The target was a bacterial DUF736 domain-containing protein, and the site was a patch of its strands and adjoining loops. The binder was an antibody Fv.

Target sequence: MATIGTFTSTENGFTGSIRTLALNVKARISRVENPSDKGPQFRVYAGSVELGAAWQKTSEQGRDYLSVKLDDPSFPAPIYATLAEVEGEDGLQLIWSRPNRD

Starting design: VH: EVQLVQSGAEVKKPGSSVKVSCKASGYSFSSSAISWVRQAPGQGLEWMGEINLLYNSTYYAQKFQGRVTITADESTSTAYMELSSLRSEDTAVYYCARRRVGPDNRFYWGQGTLVTVSS VL: NFMLTQPHSVSESPGKTVTISCTRSSGSIKIQGVQWYQQRPGSAPTTVIYRHDKRSSGVPDRFSGSIDSSSNSASLTISGLKTEDEADYYCQSQNKFREIYVFGGGTKLTVL

This is the structural model for those sequences.
């Protein structure tokens, strides 16, 4: 697991940056207009590019977070991450975890 | 100037419903959110829910889920809050409050509407 | 879901300083944000502080807000107390993931 971004709250969602060896972009996580029951509550943008989507989830301990999926034609595979509060950290942390293929 | 003008006081019987209106002026209605907050006599402020007009979505406090419906009519710049299955504990002043969509989370309050629920 | 805890009442003499606390039960008050409202009897609330330390237009600079991350709390400080400051004060915080808002129980300030 690794922190790949930091975000702050805004009225229309969250704003911050995503930094990996291949990515260094400013990003917005914006609420979806007319969200459906099963669809995402947020979409992720870098400028005009739609990078992905996010779903509001609640952990077993009752903590709310966003489950984030980033996908772009330039990626070899989707990037899965969690946007959450982390004790001792300023701002929201975007935490990457490699998906379990087994 | 920003103004929120609410409908007048109402007296209701238990088991009925009330619908309070909130007419907004002096700002872009479609780029804002309208929250509803109530205050029972001698009690504190209690957030009920909001409609976010920029995203056309509604959000409710868990306590009121299923009893409250918040709607808006953009053509008249008016928001509505309807509370059903009224009980005497619902006697309160009901406020609408504008929340500007953006980094500023300030509420701008209407004058309040007294709803009295008595048998 | 979370709660905001405020003292029920505080009192102090004119000219002195009072601090009203607001403690959030879960989730970061600093990350999620906090606002303070003043309510005089018979009136709608008005904003005093937003985004934890920003004064609303027309609010005297003797009103200030702060955050203590270690206790997950916010404070409203009123220096140079005046009798006109006598009112109920409410903190408010939010959960930006769910788009919900919560008020504290309120604090009655008495200026003796």
């Amino acid at each position: 697991m690794a922190t790949i971004g930091t975000f702050t709250s805004t009225e229309n969602g969250f704003t911050g940056s995503i930094r990996t060896l291949a990515l260094n972009v400013k990003a917005r996580i914006s609420r979806v207009e007319n969200p459906s029951d099963k669809g995402p509550q947020f979409r992720v943008y870098a400028g005009s590019v739609e990078l992905g989507a996010a779903w509001q989830k609640t952990s077993e301990q009752g903590r709310d977070y966003l489950s984030v999926k980033l996908d772009d034609p330039s990626f070899p595979a989707p990037i899965y991450a969690t946007l959450a509060e982390v004790e001792g950290e300023d701002g929201l942390q975007l935490i990457w975890s490699r998906p379990n293929r087994d | 100037e920003v103004q929120l003008v609410q409908s007048g006081a109402e007296v209701k019987k238990p088991g009925s419903s009330v619908k309070v209106s909130c007419k907004a002026s002096g700002y872009s209605f479609s780029s804002s959110a309208i929250s509803w907050v109530r205050q029972a006599p001698g009690q504190g402020l209690e957030w009920m829910g909001e409609i976010n007009l920029l995203y056309n979505s509604t959000y409710y406090a868990q306590k009121f889920q299923g009893r409250v419906t918040i709607t808006a009519d953009e053509s008249t710049s008016t928001a509505y809050m309807e509370l059903s299955s009224l009980r005497s504990e619902d006697t309160a002043v009901y406020y609408c409050a504008r929340r500007r969509v953006g980094p500023d989370n300030r509420f701008y309050w209407g004058q309040g509407t007294l709803v009295t629920v008595s048998s | 879901n979370f709660m905001l805890t405020q003292p029920h009442s505080v009192s102090e003499s004119p000219g002195k300083t009072v601090t009203i606390s607001c403690t959030r039960s879960s989730g970061s008050i600093k990350i999620q944000g906090v606002q303070w409202y003043q309510q005089r009897p018979g009136s709608a609330p008005t904003t005093v502080i937003y985004r934890h330390d920003k004064r609303s237009s027309g609010v005297p600079d003797r009103f200030s807000g702060s955050i203590d991350s270690s206790s997950n709390s916010a404070s409203l400080t009123i220096s140079g107390l005046k009798t006109e400051d006598e009112a109920d004060y409410y903190c408010q915080s939010q959960n930006k993931f769910r788009e919900i808002y919560v008020f504290g129980g309120g604090t009655k300030l008495t200026v003796l």

Every structure and outcome here was predicted by computation, and none was measured. Numbering runs sequentially along each chain, and binder residues are marked heavy or light.

At the start, light F97 in CDR-L3 lay against target F14, D64, Y65, L66 and L92. Beside it, light R98 and E99 formed salt bridges with target D64 and R31, respectively. CDR-L1 met target E85 and D90, while CDR-H2 reached target N12, R31, N34 and P35.

## Trial 1

With heavy V101D and light K54E, R98T and E99M, the binder likely ranked alongside the start, which remained the working design. Heavy D101 put a negative charge near target E11, while light position 54 stayed off the interface. Light T98 lost the bonds to target T58 and D64, and light M99 touched target R31 without a salt bridge. Opposing effects may have cancelled.

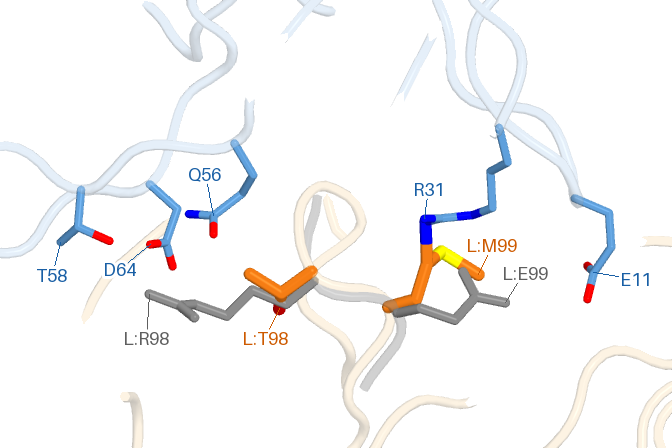
Light R98T and E99M near target E11, R31, T58 and D64, with old side chains gray, new ones orange and target residues blue. The close-ups each come from a single predicted structure, whose polar contacts are dashed; the text counts only contacts that most of the models share.

## Trial 2

The predicted affinity of the variant with heavy P103R and light I31K, F97M and E99A came out far behind the working design. It could not be placed reliably on the target, so its contacts were unknown. Losing the light F97 ring from its hydrophobic patch was one plausible cause among the four edits.

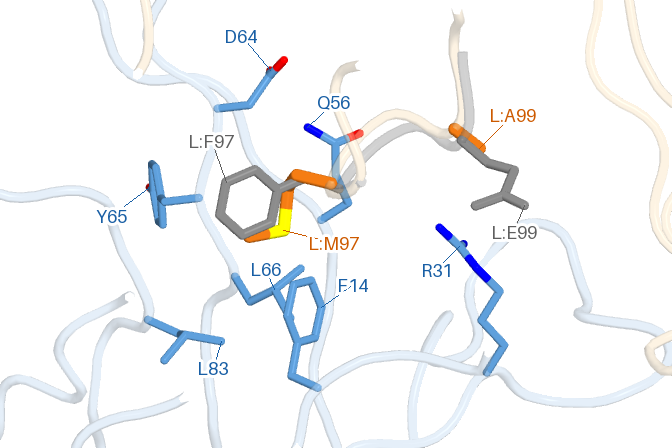
Light F97M and E99A, overlaid on the earlier pose, near target F14, R31, Y65 and L66.

## Trial 3

Light E99M alone likely made a far better binder, and this became the working design. Methionine gave up the salt bridge to target R31 but lay against both R31 and E11. Heavy Y55 and G102 gained contacts with target E11, and light F97 gained a backbone hydrogen bond to target R31, while CDR-H2 lost its hydrogen bonds to target N34.

Removing a negative charge near target E11 may have let that loop settle against the heavy chain. The result also suggested that the other edits in trial 1 had together masked a gain.

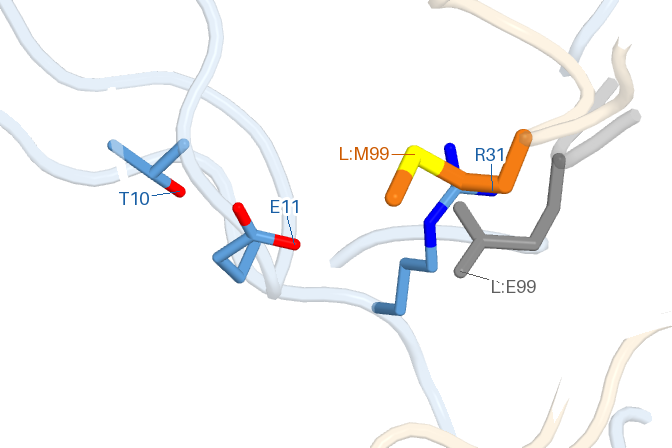
Light E99M beside target T10, E11 and R31.

## Trial 4

Heavy Y59F with light G27R, F97L and R98Y likely disfavored complex formation strongly. No dependable pose emerged. The edits removed both the light F97 ring and the light R98 charge that had paired with target D64, but neither loss could be singled out.

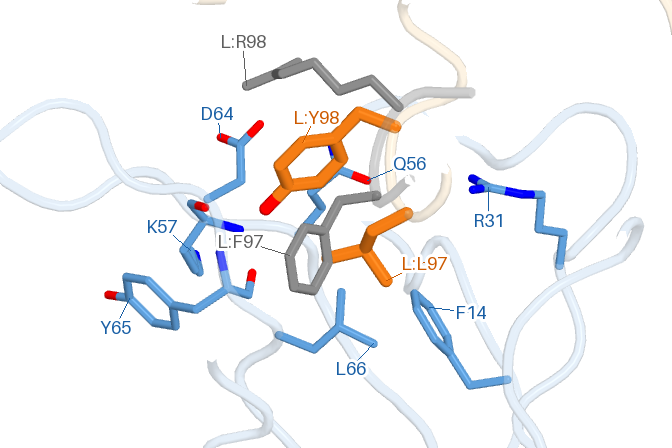
Light F97L and R98Y, overlaid on the earlier pose, near target F14, Q56, D64 and Y65.

## Trial 5

Heavy Y55R was tried with light S28D, I31Y and R98K; modelled binding dropped sharply. Heavy R55 added hydrogen bonds but brought positive charge close to target R31. Light D28 kept only its backbone bond to target E85, and light Y31 reached target G91 and L92. Light K98 held target D64 but lost T58, and the light K30 bridge to target D90 disappeared. Repulsion and lost bonds may have outweighed the additions.

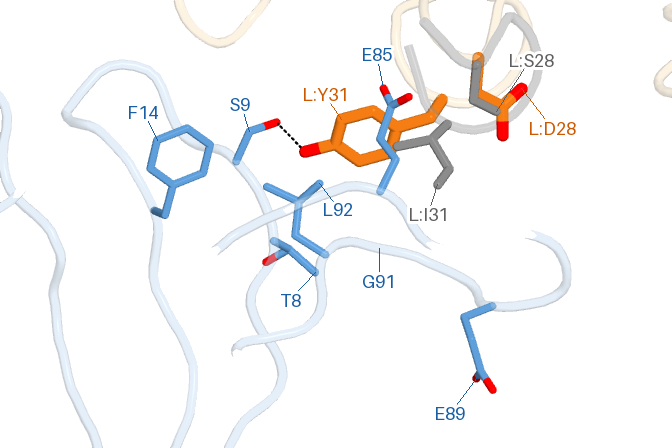
Light I31Y and S28D near target E85, G91 and L92.

## Trial 6

With heavy R99Y, V101K and G102N and light M99A, the binder likely ranked below the working design. All four positions had engaged target E11, through a salt bridge, packing or a backbone hydrogen bond, and all largely let go. Light A99 only grazed target R31. Renewed contact with target N34 apparently did not compensate.

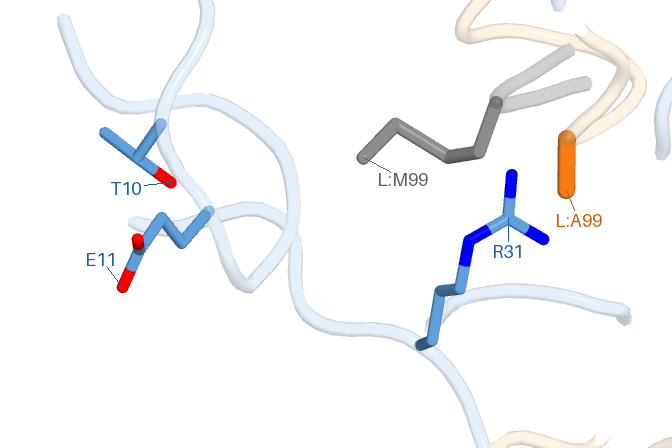
Light M99A beside target T10, E11 and R31.

## Trial 7

The computed affinity of the heavy S31N variant came out about even with the working design, and the edit was not kept. Neither side chain at this CDR-H1 position made steady contact with the target.

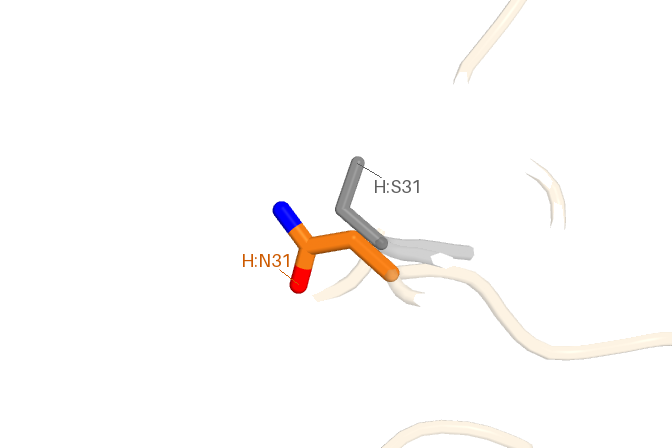
Heavy S31N, with no target residue near enough to draw.

## Trial 8

Heavy N52H and R99K with light S28K and K96Q likely made a far poorer binder than the working design. The heavy positions lost their hydrogen bond and salt bridge to target E11. Light K28 gained a bridge to target E87, and light Q96 a hydrogen bond to target S9. As in trial 6, gains elsewhere seemed unable to offset a loosened hold on target E11.

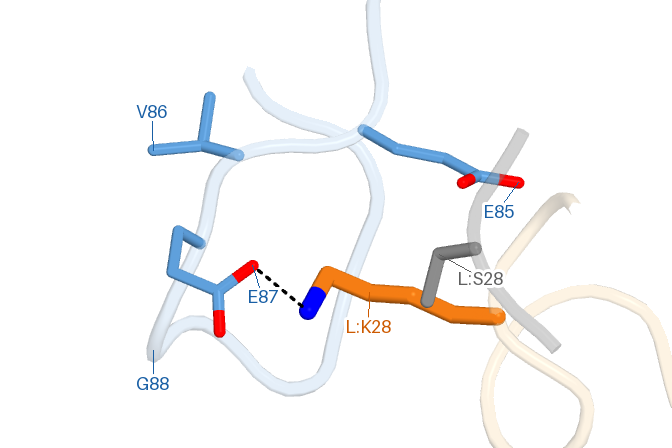
Light S28K near target E85 and E87.

## Trial 9

Heavy V101L and P103E with light K30R and Y101W likely favored complex formation, and all four entered the working design. Heavy L101 still lay against target E11, and light R30 still paired with target D90. The other two positions had no steady target contact before or after. Light R98 gained packing against target Q56, but the contacts did not clearly explain the improvement.

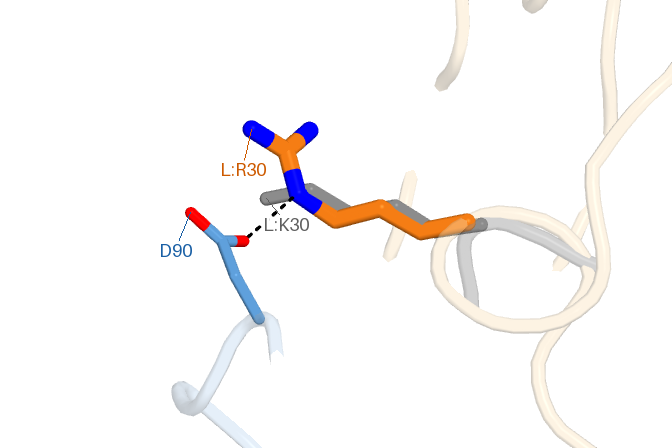
Light K30R beside target D90.

## Trial 10

Heavy Y55V and L101I were tried with light S26N and F97Y; predicted binding dropped. Both heavy positions kept their partners, while light N26 lost the hydrogen bond to the target G62 backbone. Light Y97 kept the ring's contacts and added a hydrogen bond to target E85. Heavy G102 and light M99 both lost hold of target E11, which may have contributed.

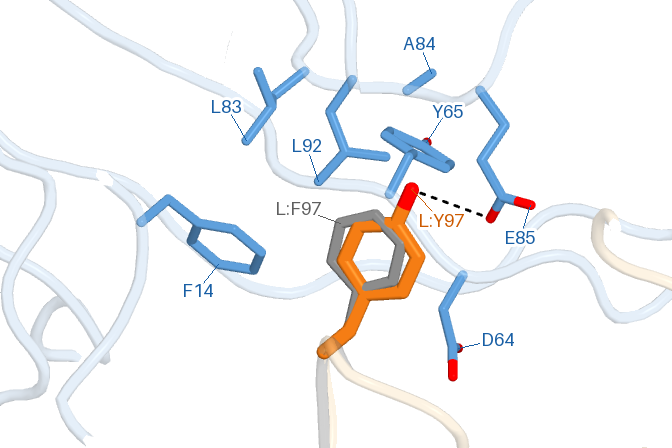
Light F97Y among target F14, D64, Y65, E85 and L92.

## Trial 11

With light R30K, the binder likely ranked alongside the working design, which kept arginine. Either positive side chain paired with target D90. This reversal suggested that the gain in trial 9 came from among the other three edits.

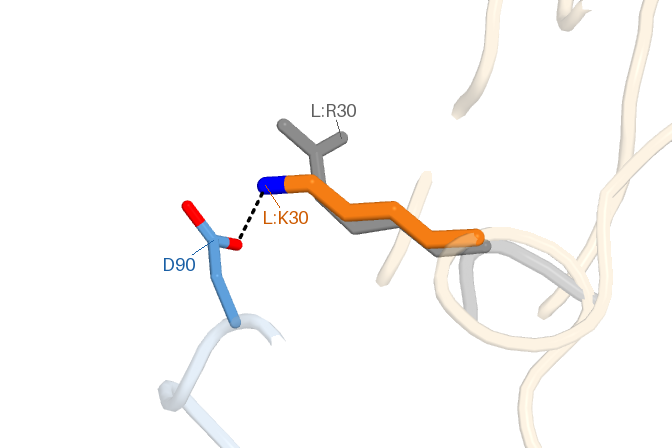
Light R30K beside target D90.

## Trial 12

The predicted affinity of the light G27H variant came out about even with the working design, so glycine stayed. Where glycine had only brushed the target, histidine lay against target R63, D64 and E85 and hydrogen-bonded to the last two. Losses nearby, including the light S26 bond to target G62, may have balanced these gains.

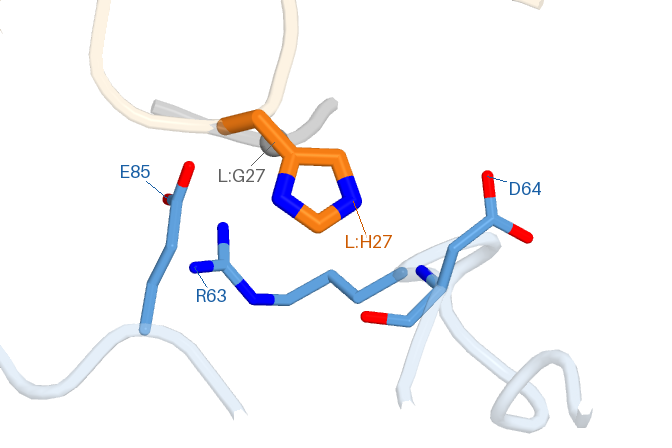
Light G27H beside target R63, D64 and E85.

## Trial 13

Heavy G102A likely left the binder on par with the working design and was not kept. This CDR-H3 position lost its backbone hydrogen bond to target E11. That one bond seemed dispensable, perhaps because the other contacts around the glutamate remained.

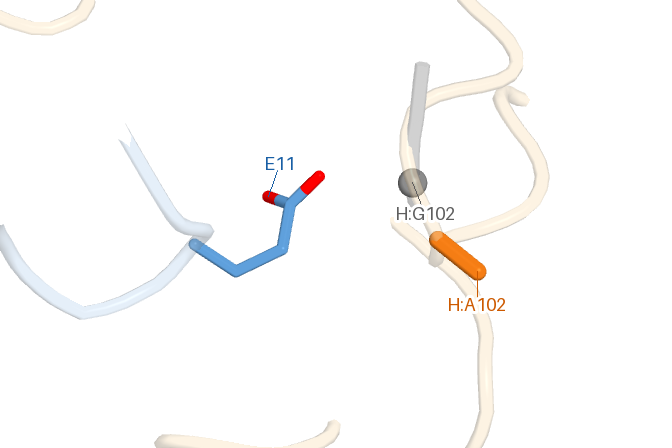
Heavy G102A beside target E11.

## Trial 14

Light G27Y likely disfavored complex formation strongly. Tyrosine lay against target R63 and E85 and hydrogen-bonded to the backbone of target G62 and D64. However, light S26 lost its bond to target G62, and CDR-L3 contacts shifted: light K96 lost its backbone bond to target R31, while light F97 gained one to target Q56. Histidine had caused neither of those two shifts, so the larger ring may have disturbed how CDR-L3 sat.

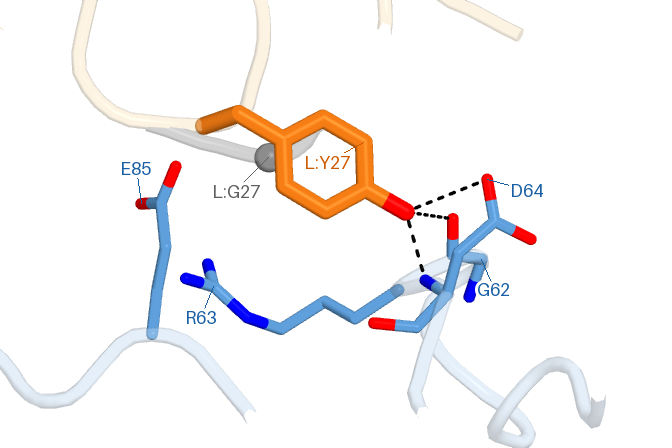
Light G27Y beside target G62, R63, D64 and E85.

## Trial 15

Light S26T was tried; modelled binding held steady, and serine stayed. Threonine rested against target G62 instead of hydrogen-bonding to its backbone, suggesting that this bond was not essential.

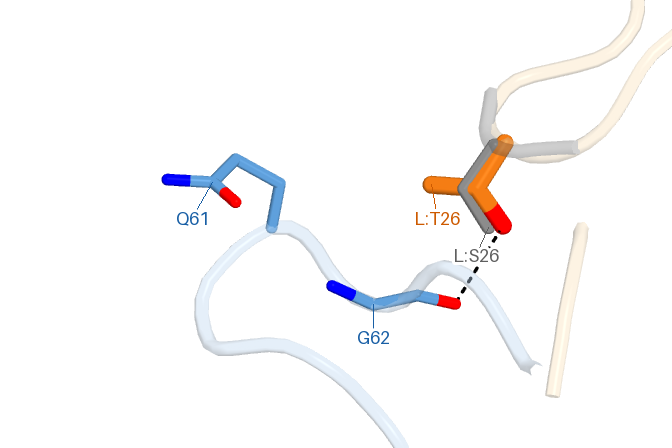
Light S26T beside target Q61 and G62.

## Trial 16

With heavy N52S, Y55E and L101P and light S28N, the binder likely ranked far below the working design. Heavy E55 gained a salt bridge to target R31, but all three heavy positions largely withdrew from target E11, and the heavy R99 bridge to it broke. Light N28 kept only its backbone bond to target E85, and light R30 lost target D90. The weakened hold on target E11 was again a plausible cause.

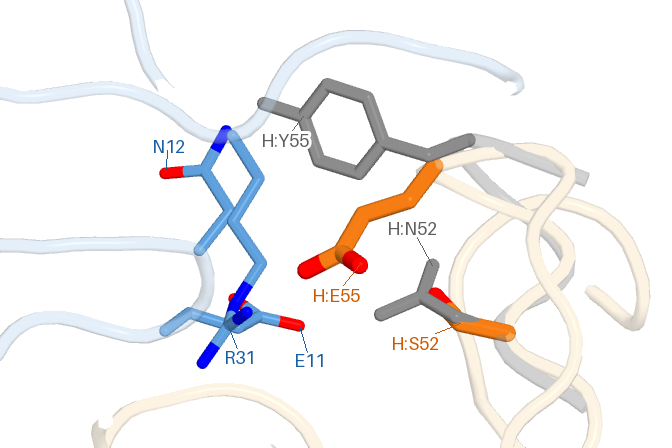
Heavy Y55E and N52S near target E11, N12 and R31, with the old binder overlaid on the new pose.

## The final design

The best design came from trial 9 and carried heavy V101L and P103E and light K30R, E99M and Y101W. It was predicted to bind far better than the start, with a confidently modelled interface.

Final design: VH: EVQLVQSGAEVKKPGSSVKVSCKASGYSFSSSAISWVRQAPGQGLEWMGEINLLYNSTYYAQKFQGRVTITADESTSTAYMELSSLRSEDTAVYYCARRRLGEDNRFYWGQGTLVTVSS VL: NFMLTQPHSVSESPGKTVTISCTRSSGSIRIQGVQWYQQRPGSAPTTVIYRHDKRSSGVPDRFSGSIDSSSNSASLTISGLKTEDEADYYCQSQNKFRMIWVFGGGTKLTVL

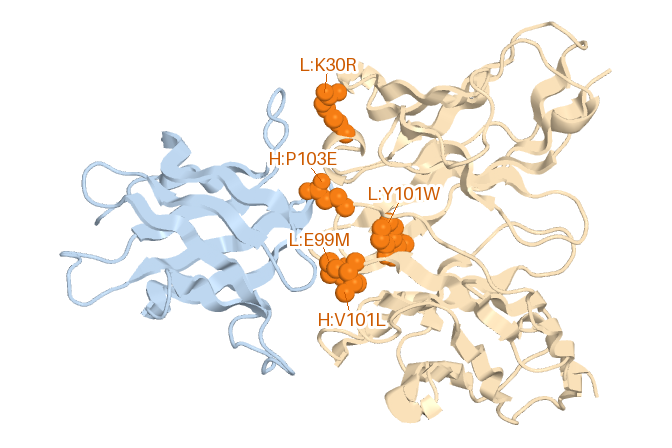
The final complex, with the target pale blue, the binder pale orange and side chains changed from the start as orange spheres.

## What the predictions favored

In CDR-L3, the predictions favored phenylalanine at light 97 against target F14, Y65, L66 and L92, and arginine at light 98 to meet target T58 and D64, though both were only ever changed alongside other edits. The clearest preference was at light 99, where uncharged methionine beside target E11 and R31 far outranked glutamate.

They also favored surrounding target E11, with a hydrogen bond from heavy N52, a salt bridge from heavy R99, and packing from heavy Y55 and a hydrophobic residue at heavy 101. In CDR-L1, light S28, I31 and Q32 held target E85, and either lysine or arginine at light 30 suited target D90.

The predictions argued against an acid at light 99, tyrosine at light 27, and combinations that removed the light F97 ring or traded the contacts around target E11 for new bonds elsewhere.